Mutations in an antibody Fv against ribonuclease VapC

The starting design was an antibody Fv set against a largely helical face of the bacterial ribonuclease VapC, with loops from both chains reaching the target.

Target sequence: MNYLLDTNACIALINGKPISVRHRFQKAIEAGAQVNASTVAVFELWYGVEKSEQKEANTNRLQTFLAGPITLISFEEEDAKTAGAIRAVLEKAGRPIGAYDLLLAGQAVRHNVTLVTANSKEFSRVKRLVWEDWAKS

Starting design: VH: EVQLVESGGGLVQPGGSLRLSCAASGFTLQNYMISWVRQAPGKGLEWVSVIDQFGDTYYADSVKGRFTISRHNSKNTLYLQMNSLRAEDTAVYYCARLKRGFNVWGQGTTVTVSS VL: DIVMTQSPSFLSASVGDRVTITCRASQGIDDDLAWYQQKPGKAPKLLIYAASKLKSGVPSRFSGSGSGTEFTLTISSLQPEDFATYYCQQSLALDKLTFGQGTKLEIK

Structure prediction before any mutation:
């Protein structure tokens, strides 16, 4: 089972809060799963560093995370096609989600991987999306 | 191929300091949880400290505040800085990689704390 | 802290015997348990992880079972090279790993 982390799941891993997210990460790595992060999420993570009051400390944390056993994946044309379809469905339902979360959902569906997210309210409406909440032990 | 090698053990007086090193080869230390585990003469294994893939560190209560685990990623080397040493810190110190259990161990380095 | 208690502390047996070592956790640890073998003057060697999964290269006479709070290591037919000390270790609490006190297996 391979995974794609949403931005908040990345933040939870970086901060170690809640600890259940790190426990699930360790179990995934030990099972031989590939744990992916999108360059879209990396963009959001660097934005968060740049706007933070502890920029140097947060740079070190993010660089440590990126140097770890995370596989970076690029956002590609087929991901964009899938994300566009998801956006249309969610907008028709009157429940738009953040643009970058949408791009991540598109990647997860296109790559047939499990999205790691705590945002079950919005992602449960994406029919082809498989997701897990690692914050719930 | 996959190997851990400890060094830096020796004889030290109570209250003294010592730094242990653990050099890794055949894998990248930062990709795993890496731990120090010690064994006093004639005694069982005691977990001492761990550093995880995210740079967070954790310690056994018996060493908290006195020992500091760290990792130098470009040297692929783990360290244990031991301060305020006590006689009960006398042990063989191992470093070990956590991957489906502690699946790689070094051969250990001996620390003796004695007047 | 999750306390790991092994029994027996000492076991005397003959080549060919079936031996069983138990490990009890002070709280549930699912299957996050490993077994190690240690010979005098040597580093520990992993035998079993995830309670029952045999590490590659470990002889099939070794087996592990259990979940939750009670775990066993079994050696189905003891060999001369199996005389050693055995430890269990939990990894549910990744910030405070703990070992059992050990079981010394001696030749009768």
């Amino acid at each position: 089972m391979n995974y794609l982390l949403d931005t908040n799941a990345c933040i939870a891993l970086i901060n170690g809060k809640p600890i259940s997210v790190r426990h699930r990460f360790q179990k995934a790595i030990e099972a031989g799963a590939q744990v992916n992060a999108s360059t879209v999420a990396v963009f959001e993570l660097w934005y968060g560093v740049e706007k933070s009051e502890q920029k140097e400390a947060n740079t070190n944390r993010l660089q440590t995370f990126l140097a770890g056993p995370i596989t970076l994946i690029s956002f590609e044309e087929e991901d964009a096609k899938t994300a566009g379809a998801i956006r249309a469905v969610l907008e028709k339902a009157g429940r738009p989600i953040g643009a970058y979360d949408l791009l991540l959902a598109g990647q997860a569906v296109r790559h047939n991987v499990t999205l790691v997210t705590a945002n079950s309210k919005e992602f449960s409406r994406v029919k082809r999306l498989v997701w897990e909440d690692w914050a719930k032990s | 191929e996959v190997q851990l090698v400890e060094s830096g053990g020796g004889l030290v007086q109570p209250g003294g300091s010592l730094r242990l090193s653990c050099a890794a080869s055949g894998f990248t230390l930062q990709n795993y949880m890496i731990s120090w585990v010690r064994q006093a003469p004639g005694k069982g294994l005691e977990w001492v400290s761990v550093i995880d893939q995210f740079g967070d560190t954790y310690y056994a209560d018996s060493v908290k505040g006195r020992f500091t685990i760290s990792r130098h990623n470009s040297k692929n080397t783990l360290y244990l800085q031991m301060n305020s040493l006590r006689a009960e810190d006398t042990a063989v110190y191992y470093c070990a990689r956590l991957k489906r259990g502690f699946n790689v161990w070094g051969q250990g380095t001996t620390v003796t704390v004695s007047s | 802290d999750i306390v790991m208690t092994q029994s027996p502390s000492f076991l005397s047996a003959s080549v060919g015997d079936r031996v069983t070592i138990t490990c009890r956790a002070s709280q549930g640890i699912d299957d996050d348990l490993a077994w190690y073998q240690q010979k005098p003057g040597k580093a520990p060697k992993l035998l079993i992880y995830a309670a029952s999964k045999l590490k590659s290269g470990v002889p099939s006479r070794f087996s592990g079972s259990g979940s939750g709070t009670e775990f066993t290591l079994t050696i189905s037919s003891l060999q001369p090279e199996d005389f050693a000390t055995y430890y269990c270790q939990q990894s549910l609490a990744l910030d405070k790993l703990t070992f059992g006190q050990g079981t010394k297996l001696e030749i009768k």

All structures and effects described here came from computational prediction of the complex, and none was measured. Numbering runs sequentially along each chain rather than by an antibody scheme. Residues marked heavy or light belong to the binder, and the rest to the target.

In CDR-H2, heavy F54 lay among target L13, R22, F25 and F65, while heavy D52 and heavy D56 formed salt bridges with R22. Heavy Q53 hydrogen-bonded to target Q26 and rested against P69. From CDR-H3, heavy R100 lay along target E30 and hydrogen-bonded to its backbone. Light D31 and light D32 paired with target K27, the latter also hydrogen-bonding to H23, and light L94 covered H23 and Q26. Each mutant was made from, and compared with, the best design at the time, called the baseline.

1. Heavy F54->L was predicted to impair binding. The phenylalanine had sat against target L13, F25, F65 and R22, a mostly hydrophobic patch well suited to a broad ring. The mutant could not be placed on the target with confidence, so poorer filling by leucine was only a plausible explanation. The starting design remained the baseline.

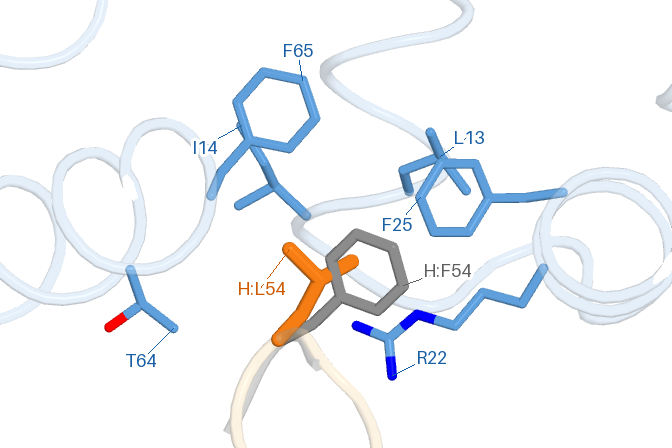
Heavy F54->L, with the old side chain in gray, the new one in orange, and target L13, I14, R22, F25, T64 and F65 in blue. Throughout, dashed lines are the polar contacts of just the one model drawn; only those that persist from model to model count as bonds in the text.

2. With light L92->F, the modelled interface improved greatly. This CDR-L3 residue only grazed target H23, whether it was leucine or phenylalanine. Elsewhere, heavy Q30 gained a contact with target G68, but the contacts did not really explain so large an effect. The mutation was carried into the baseline.

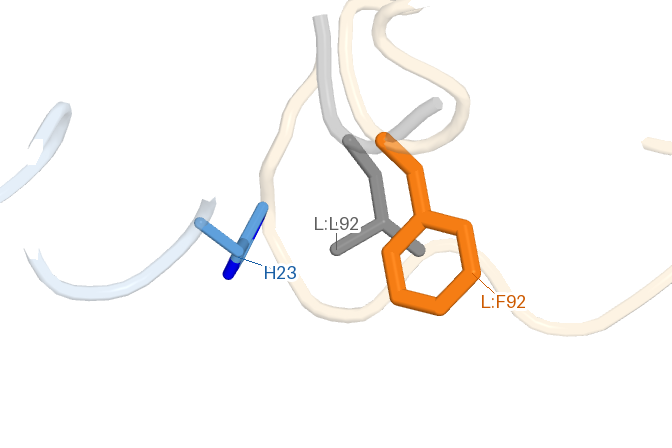
Light L92->F beside target H23.

3. Heavy G55->S left predicted binding essentially unchanged. Glycine at this CDR-H2 position had just brushed target T64, and serine did the same. There appeared to be room for a small side chain but little for its hydroxyl to do, and the mutation was not kept.

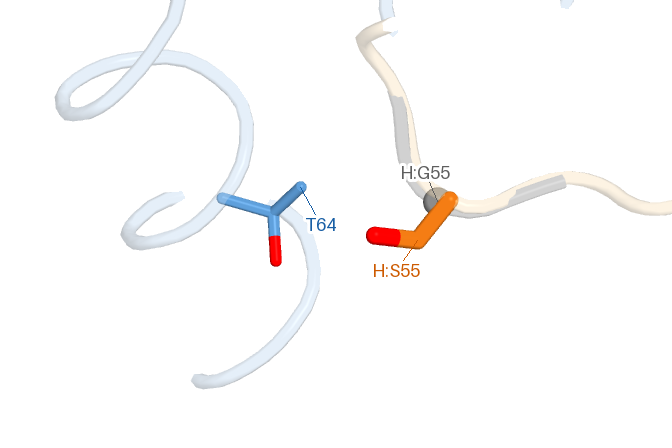
Heavy G55->S near target T64.

4. Heavy N31->F, in CDR-H1, was expected to help. Asparagine had touched P69 in a target loop, whereas phenylalanine lay across both G68 and P69. Glycine leaves the backbone exposed and proline offers a nonpolar ring, so a larger hydrophobic side chain probably suited this surface. Heavy Q30 lost its G68 contact and a hydrogen bond to the target T64 backbone, apparently an affordable price. This mutant became the baseline.

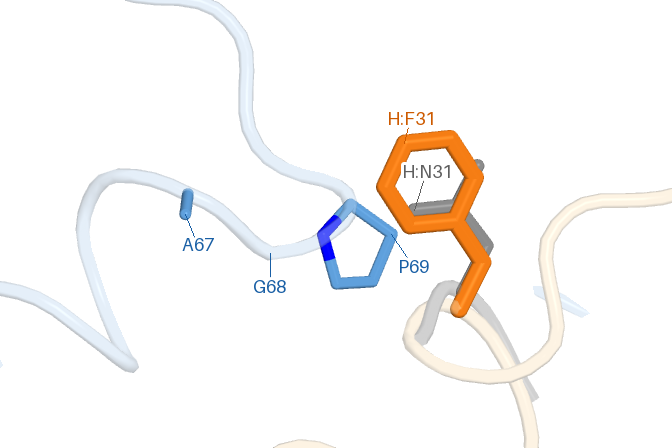
Heavy N31->F with target A67, G68 and P69.

5. The modelled interface deteriorated sharply with heavy Q53->N. Glutamine had hydrogen-bonded to target Q26 and leaned on P69; asparagine made only glancing contact with F25, Q26, T64 and P69. The amide was still there, but one methylene less seemed to leave it short of its partner. Contacts from heavy M33 to target Q26 and from light L94 to R22 also disappeared, and glutamine stayed.

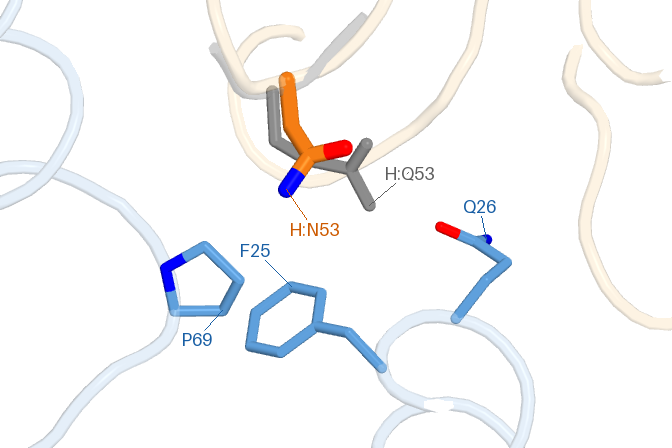
Heavy Q53->N with target F25, Q26 and P69.

6. Heavy K99->H was predicted to improve binding. Despite its complementary charge, this CDR-H3 lysine had scarcely reached target E30. Histidine settled against both I29 and E30, suggesting that a compact ring fitted this end of the helix better than a flexible charged chain. Light L94 lost its contact with target R22, but the mutation joined light F92 and heavy F31 in the baseline.

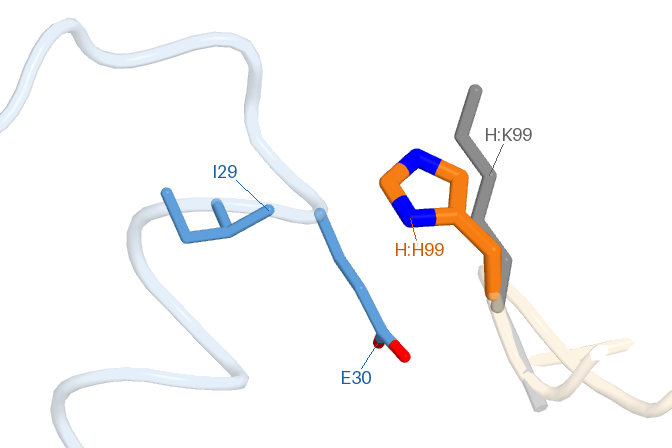
Heavy K99->H beside target I29 and E30.

7. Heavy G55->E made no appreciable difference to the modelled interface. Glutamate rested against target T64, which glycine had only skimmed, but the added contact brought no evident benefit. Like the serine mutant, it pointed to a tolerant position, and the baseline kept glycine.

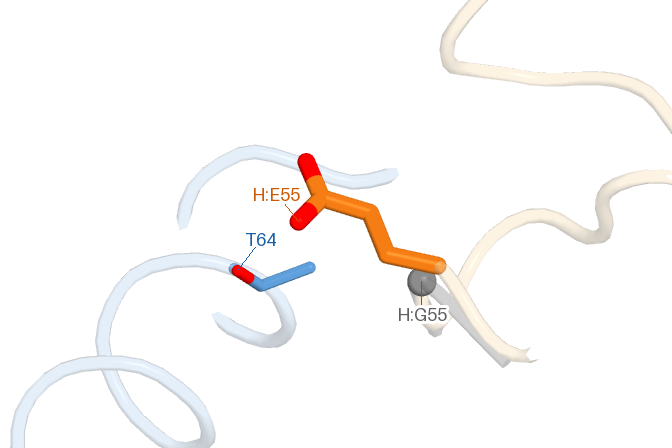
Heavy G55->E near target T64.

8. Heavy Y58->L was expected to hurt badly. The CDR-H2 tyrosine had made only marginal contact with target R22, and leucine had no consistent contact at all. The Fv shifted: heavy D52 lost its salt bridge to R22, heavy Q30 left A67, and heavy F31 traded P69 for A67. New contacts from heavy L98 to target E30 and heavy R100 to G32 did not compensate. The tyrosine, which was retained, may have supported the arrangement around R22 indirectly.

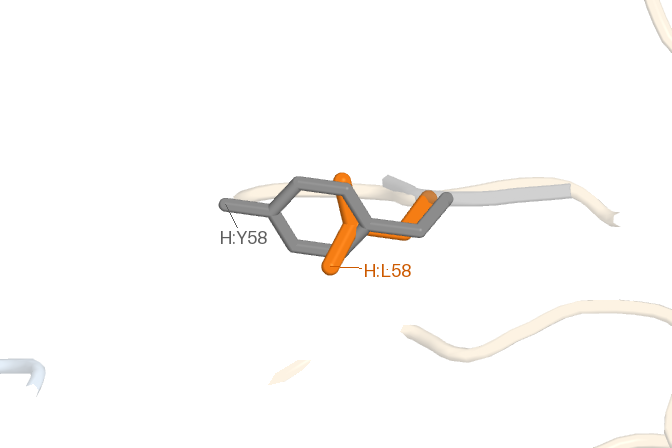
Heavy Y58->L, with the old binder laid onto the new pose and no target residue close enough to be drawn.

9. Light L94->Y was predicted to impair binding and was set aside. Tyrosine lay against target H23 and Q26 just as leucine had, so the contacts gave no clear reason. The larger, more rigid side chain may simply have fitted less comfortably against the helix.

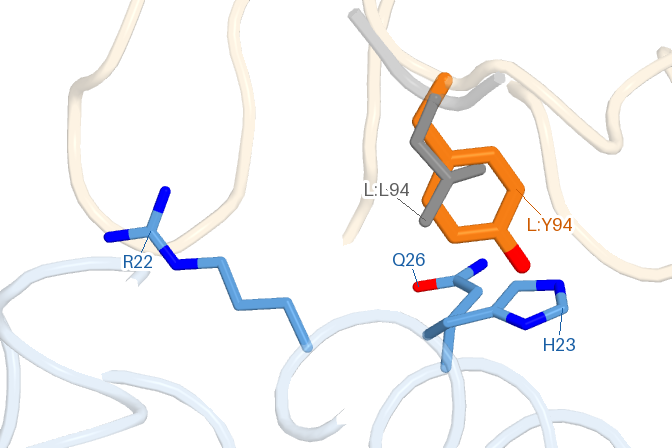
Light L94->Y with target R22, H23 and Q26.

10. Heavy F54->L, now made on the updated baseline, caused the modelled interface to deteriorate severely. Leucine still reached target L13 and F65 but lost R22 and F25, and heavy D56 lost its salt bridge to R22. Heavy M33 and heavy D52 gained packing against that arginine, and heavy Q30 hydrogen-bonded to the target A67 backbone, without making up the loss. The ring probably both spanned the hydrophobic patch and helped position R22. It stayed in the baseline.

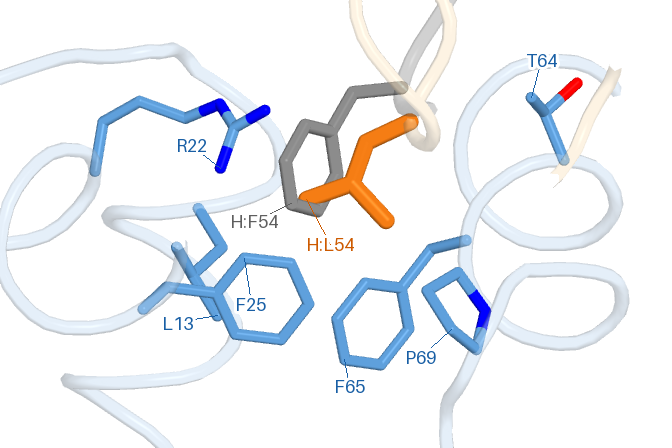
Heavy F54->L among target L13, R22, F25, T64, F65 and P69.

11. Predicted binding held steady with heavy F31->Y. Tyrosine covered target G68 and P69 as phenylalanine had, and its hydroxyl seemed to be neither useful nor in the way. The baseline was unchanged.

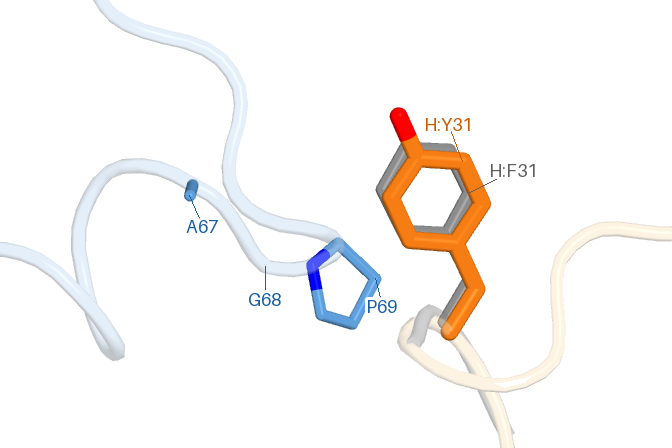
Heavy F31->Y with target A67, G68 and P69.

12. Heavy F54->Y was expected to hurt. The ring kept its contacts with target L13, R22 and F25 but lost F65. A hydroxyl that had been harmless at heavy position 31 was probably harder to accommodate in this nonpolar patch, through either its bulk or its polarity. Phenylalanine was kept.

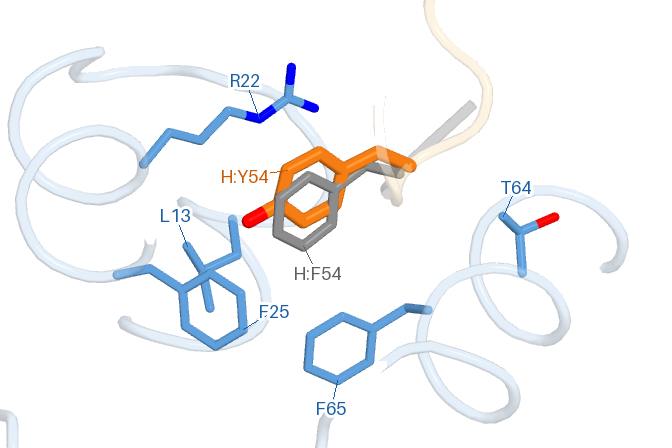
Heavy F54->Y among target L13, R22, F25, T64 and F65.

13. Heavy R100->K was predicted to be roughly neutral. Lysine still lay along target E30, and the hydrogen bond from its own backbone to E30 survived, although the one arginine had made to the E30 backbone was gone. That bond therefore seemed dispensable as long as the other contacts held. The baseline retained arginine.

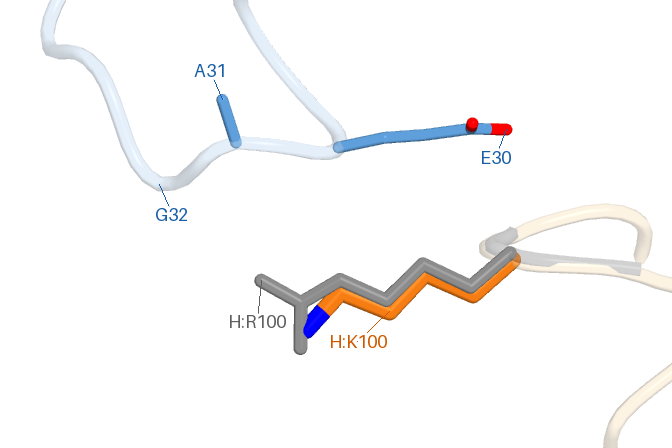
Heavy R100->K beside target E30, A31 and G32.

14. With heavy F31->M, the modelled interface was about as good as before. Methionine covered the same target residues, G68 and P69, and heavy Q30 regained its hydrogen bond to the T64 backbone. This suggested that the target loop needed a sizeable, mostly nonpolar partner, though not necessarily an aromatic one. The mutation was not carried forward.

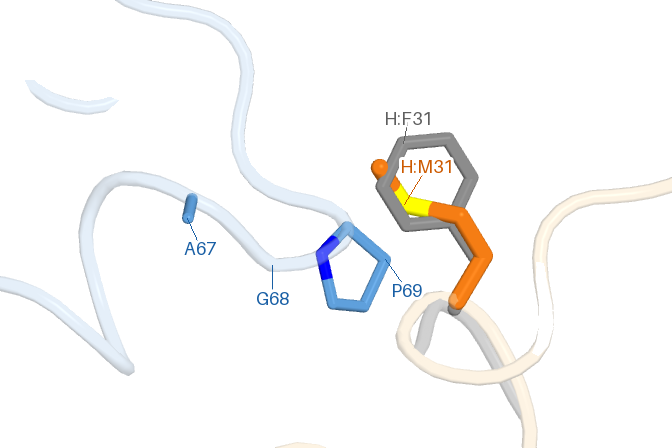
Heavy F31->M with target A67, G68 and P69.

15. Heavy Q53->F was predicted to impair binding greatly. Phenylalanine kept the contact with target P69 and added F25, while heavy F54 picked up I70, but the hydrogen bond to Q26 was lost. Together with the asparagine mutant, this argued that a polar group able to reach Q26 mattered more than added hydrophobic contact. Glutamine again remained.

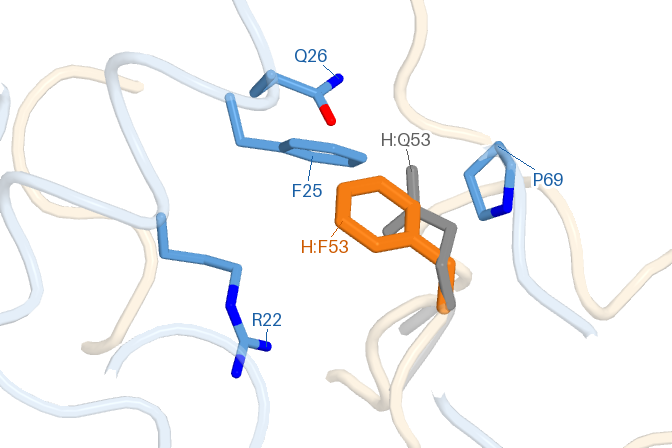
Heavy Q53->F with target R22, F25, Q26 and P69.

16. Heavy L98->M was expected neither to help nor to hurt. Both side chains sat in CDR-H3 at the fringe of target Q26 and E30. Light L94 lost its contact with Q26 at no apparent cost, and the baseline stayed as it was.

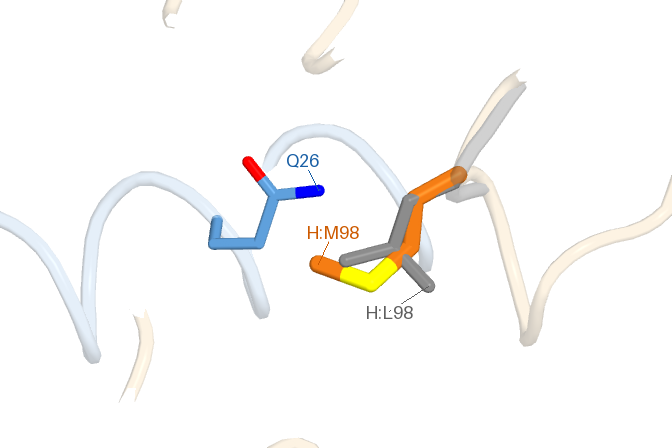
Heavy L98->M near target Q26.

17. Light D32->P made the modelled interface deteriorate drastically. The CDR-L1 aspartate had hydrogen-bonded to target H23 and formed a salt bridge with K27. The proline side chain could do neither, and lay instead against E30 and A31 in a shifted pose. Heavy F31 moved from P69 to T64 and A67, heavy Q30 left A67, and heavy Y58 gained a hydrogen bond to H23, while the salt bridge from heavy D52 to R22 broke. The aspartate probably helped orient the whole Fv, although proline may also have distorted the loop. The mutation was dropped.

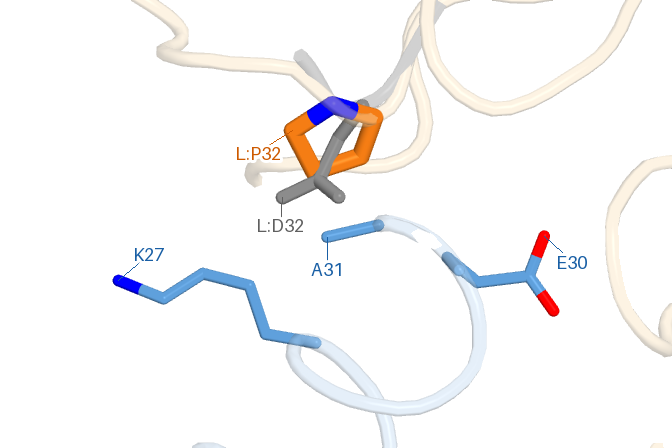
Light D32->P with target K27, E30 and A31, the old binder laid onto the new pose.

The best design was mutant 6, carrying light L92->F + heavy N31->F + heavy K99->H. Its interface was modelled with confidence, and its predicted binding was greatly improved over the start.

Final design: VH: EVQLVESGGGLVQPGGSLRLSCAASGFTLQFYMISWVRQAPGKGLEWVSVIDQFGDTYYADSVKGRFTISRHNSKNTLYLQMNSLRAEDTAVYYCARLHRGFNVWGQGTTVTVSS VL: DIVMTQSPSFLSASVGDRVTITCRASQGIDDDLAWYQQKPGKAPKLLIYAASKLKSGVPSRFSGSGSGTEFTLTISSLQPEDFATYYCQQSFALDKLTFGQGTKLEIK

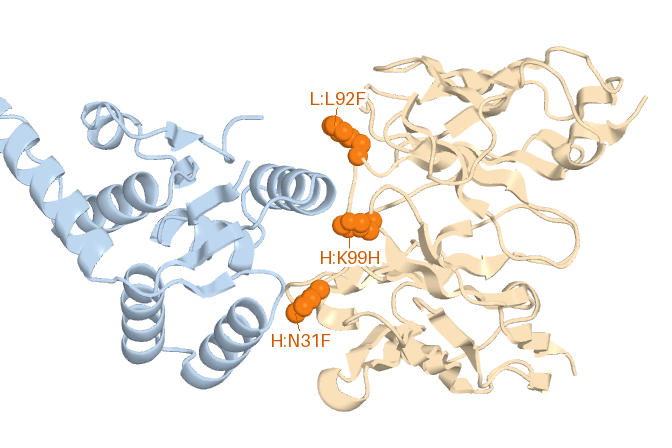
The whole final complex, with the target in pale blue, the binder in pale orange and the side chains that differ from the start as orange spheres.

Taken together, the predictions favored a hydrophobic anchor surrounded by well-placed polar groups. Heavy position 54 did best with phenylalanine against target L13, R22, F25 and F65, and heavy position 53 with a glutamine long enough to hydrogen-bond to Q26. Acidic side chains met the target's basic ones: heavy D52 and heavy D56 at R22, heavy D56 also at R61, and light D31 and light D32 at K27. Of these aspartates, only light D32 was tested by mutation.

Around that core, the predictions favored histidine at heavy 99 against target I29 and E30, and phenylalanine, tyrosine or methionine at heavy 31 over G68 and P69. They also strongly preferred light F92 and heavy Y58 to leucine, although neither ring made much direct contact. Heavy positions 55, 98 and 100 tolerated the substitutions tried but gained nothing from them. The changes they argued against were leucine or tyrosine at heavy 54, a shorter or nonpolar side chain at heavy 53, tyrosine at light 94, and the mutations that shifted the pose, leucine at heavy 58 and proline at light 32.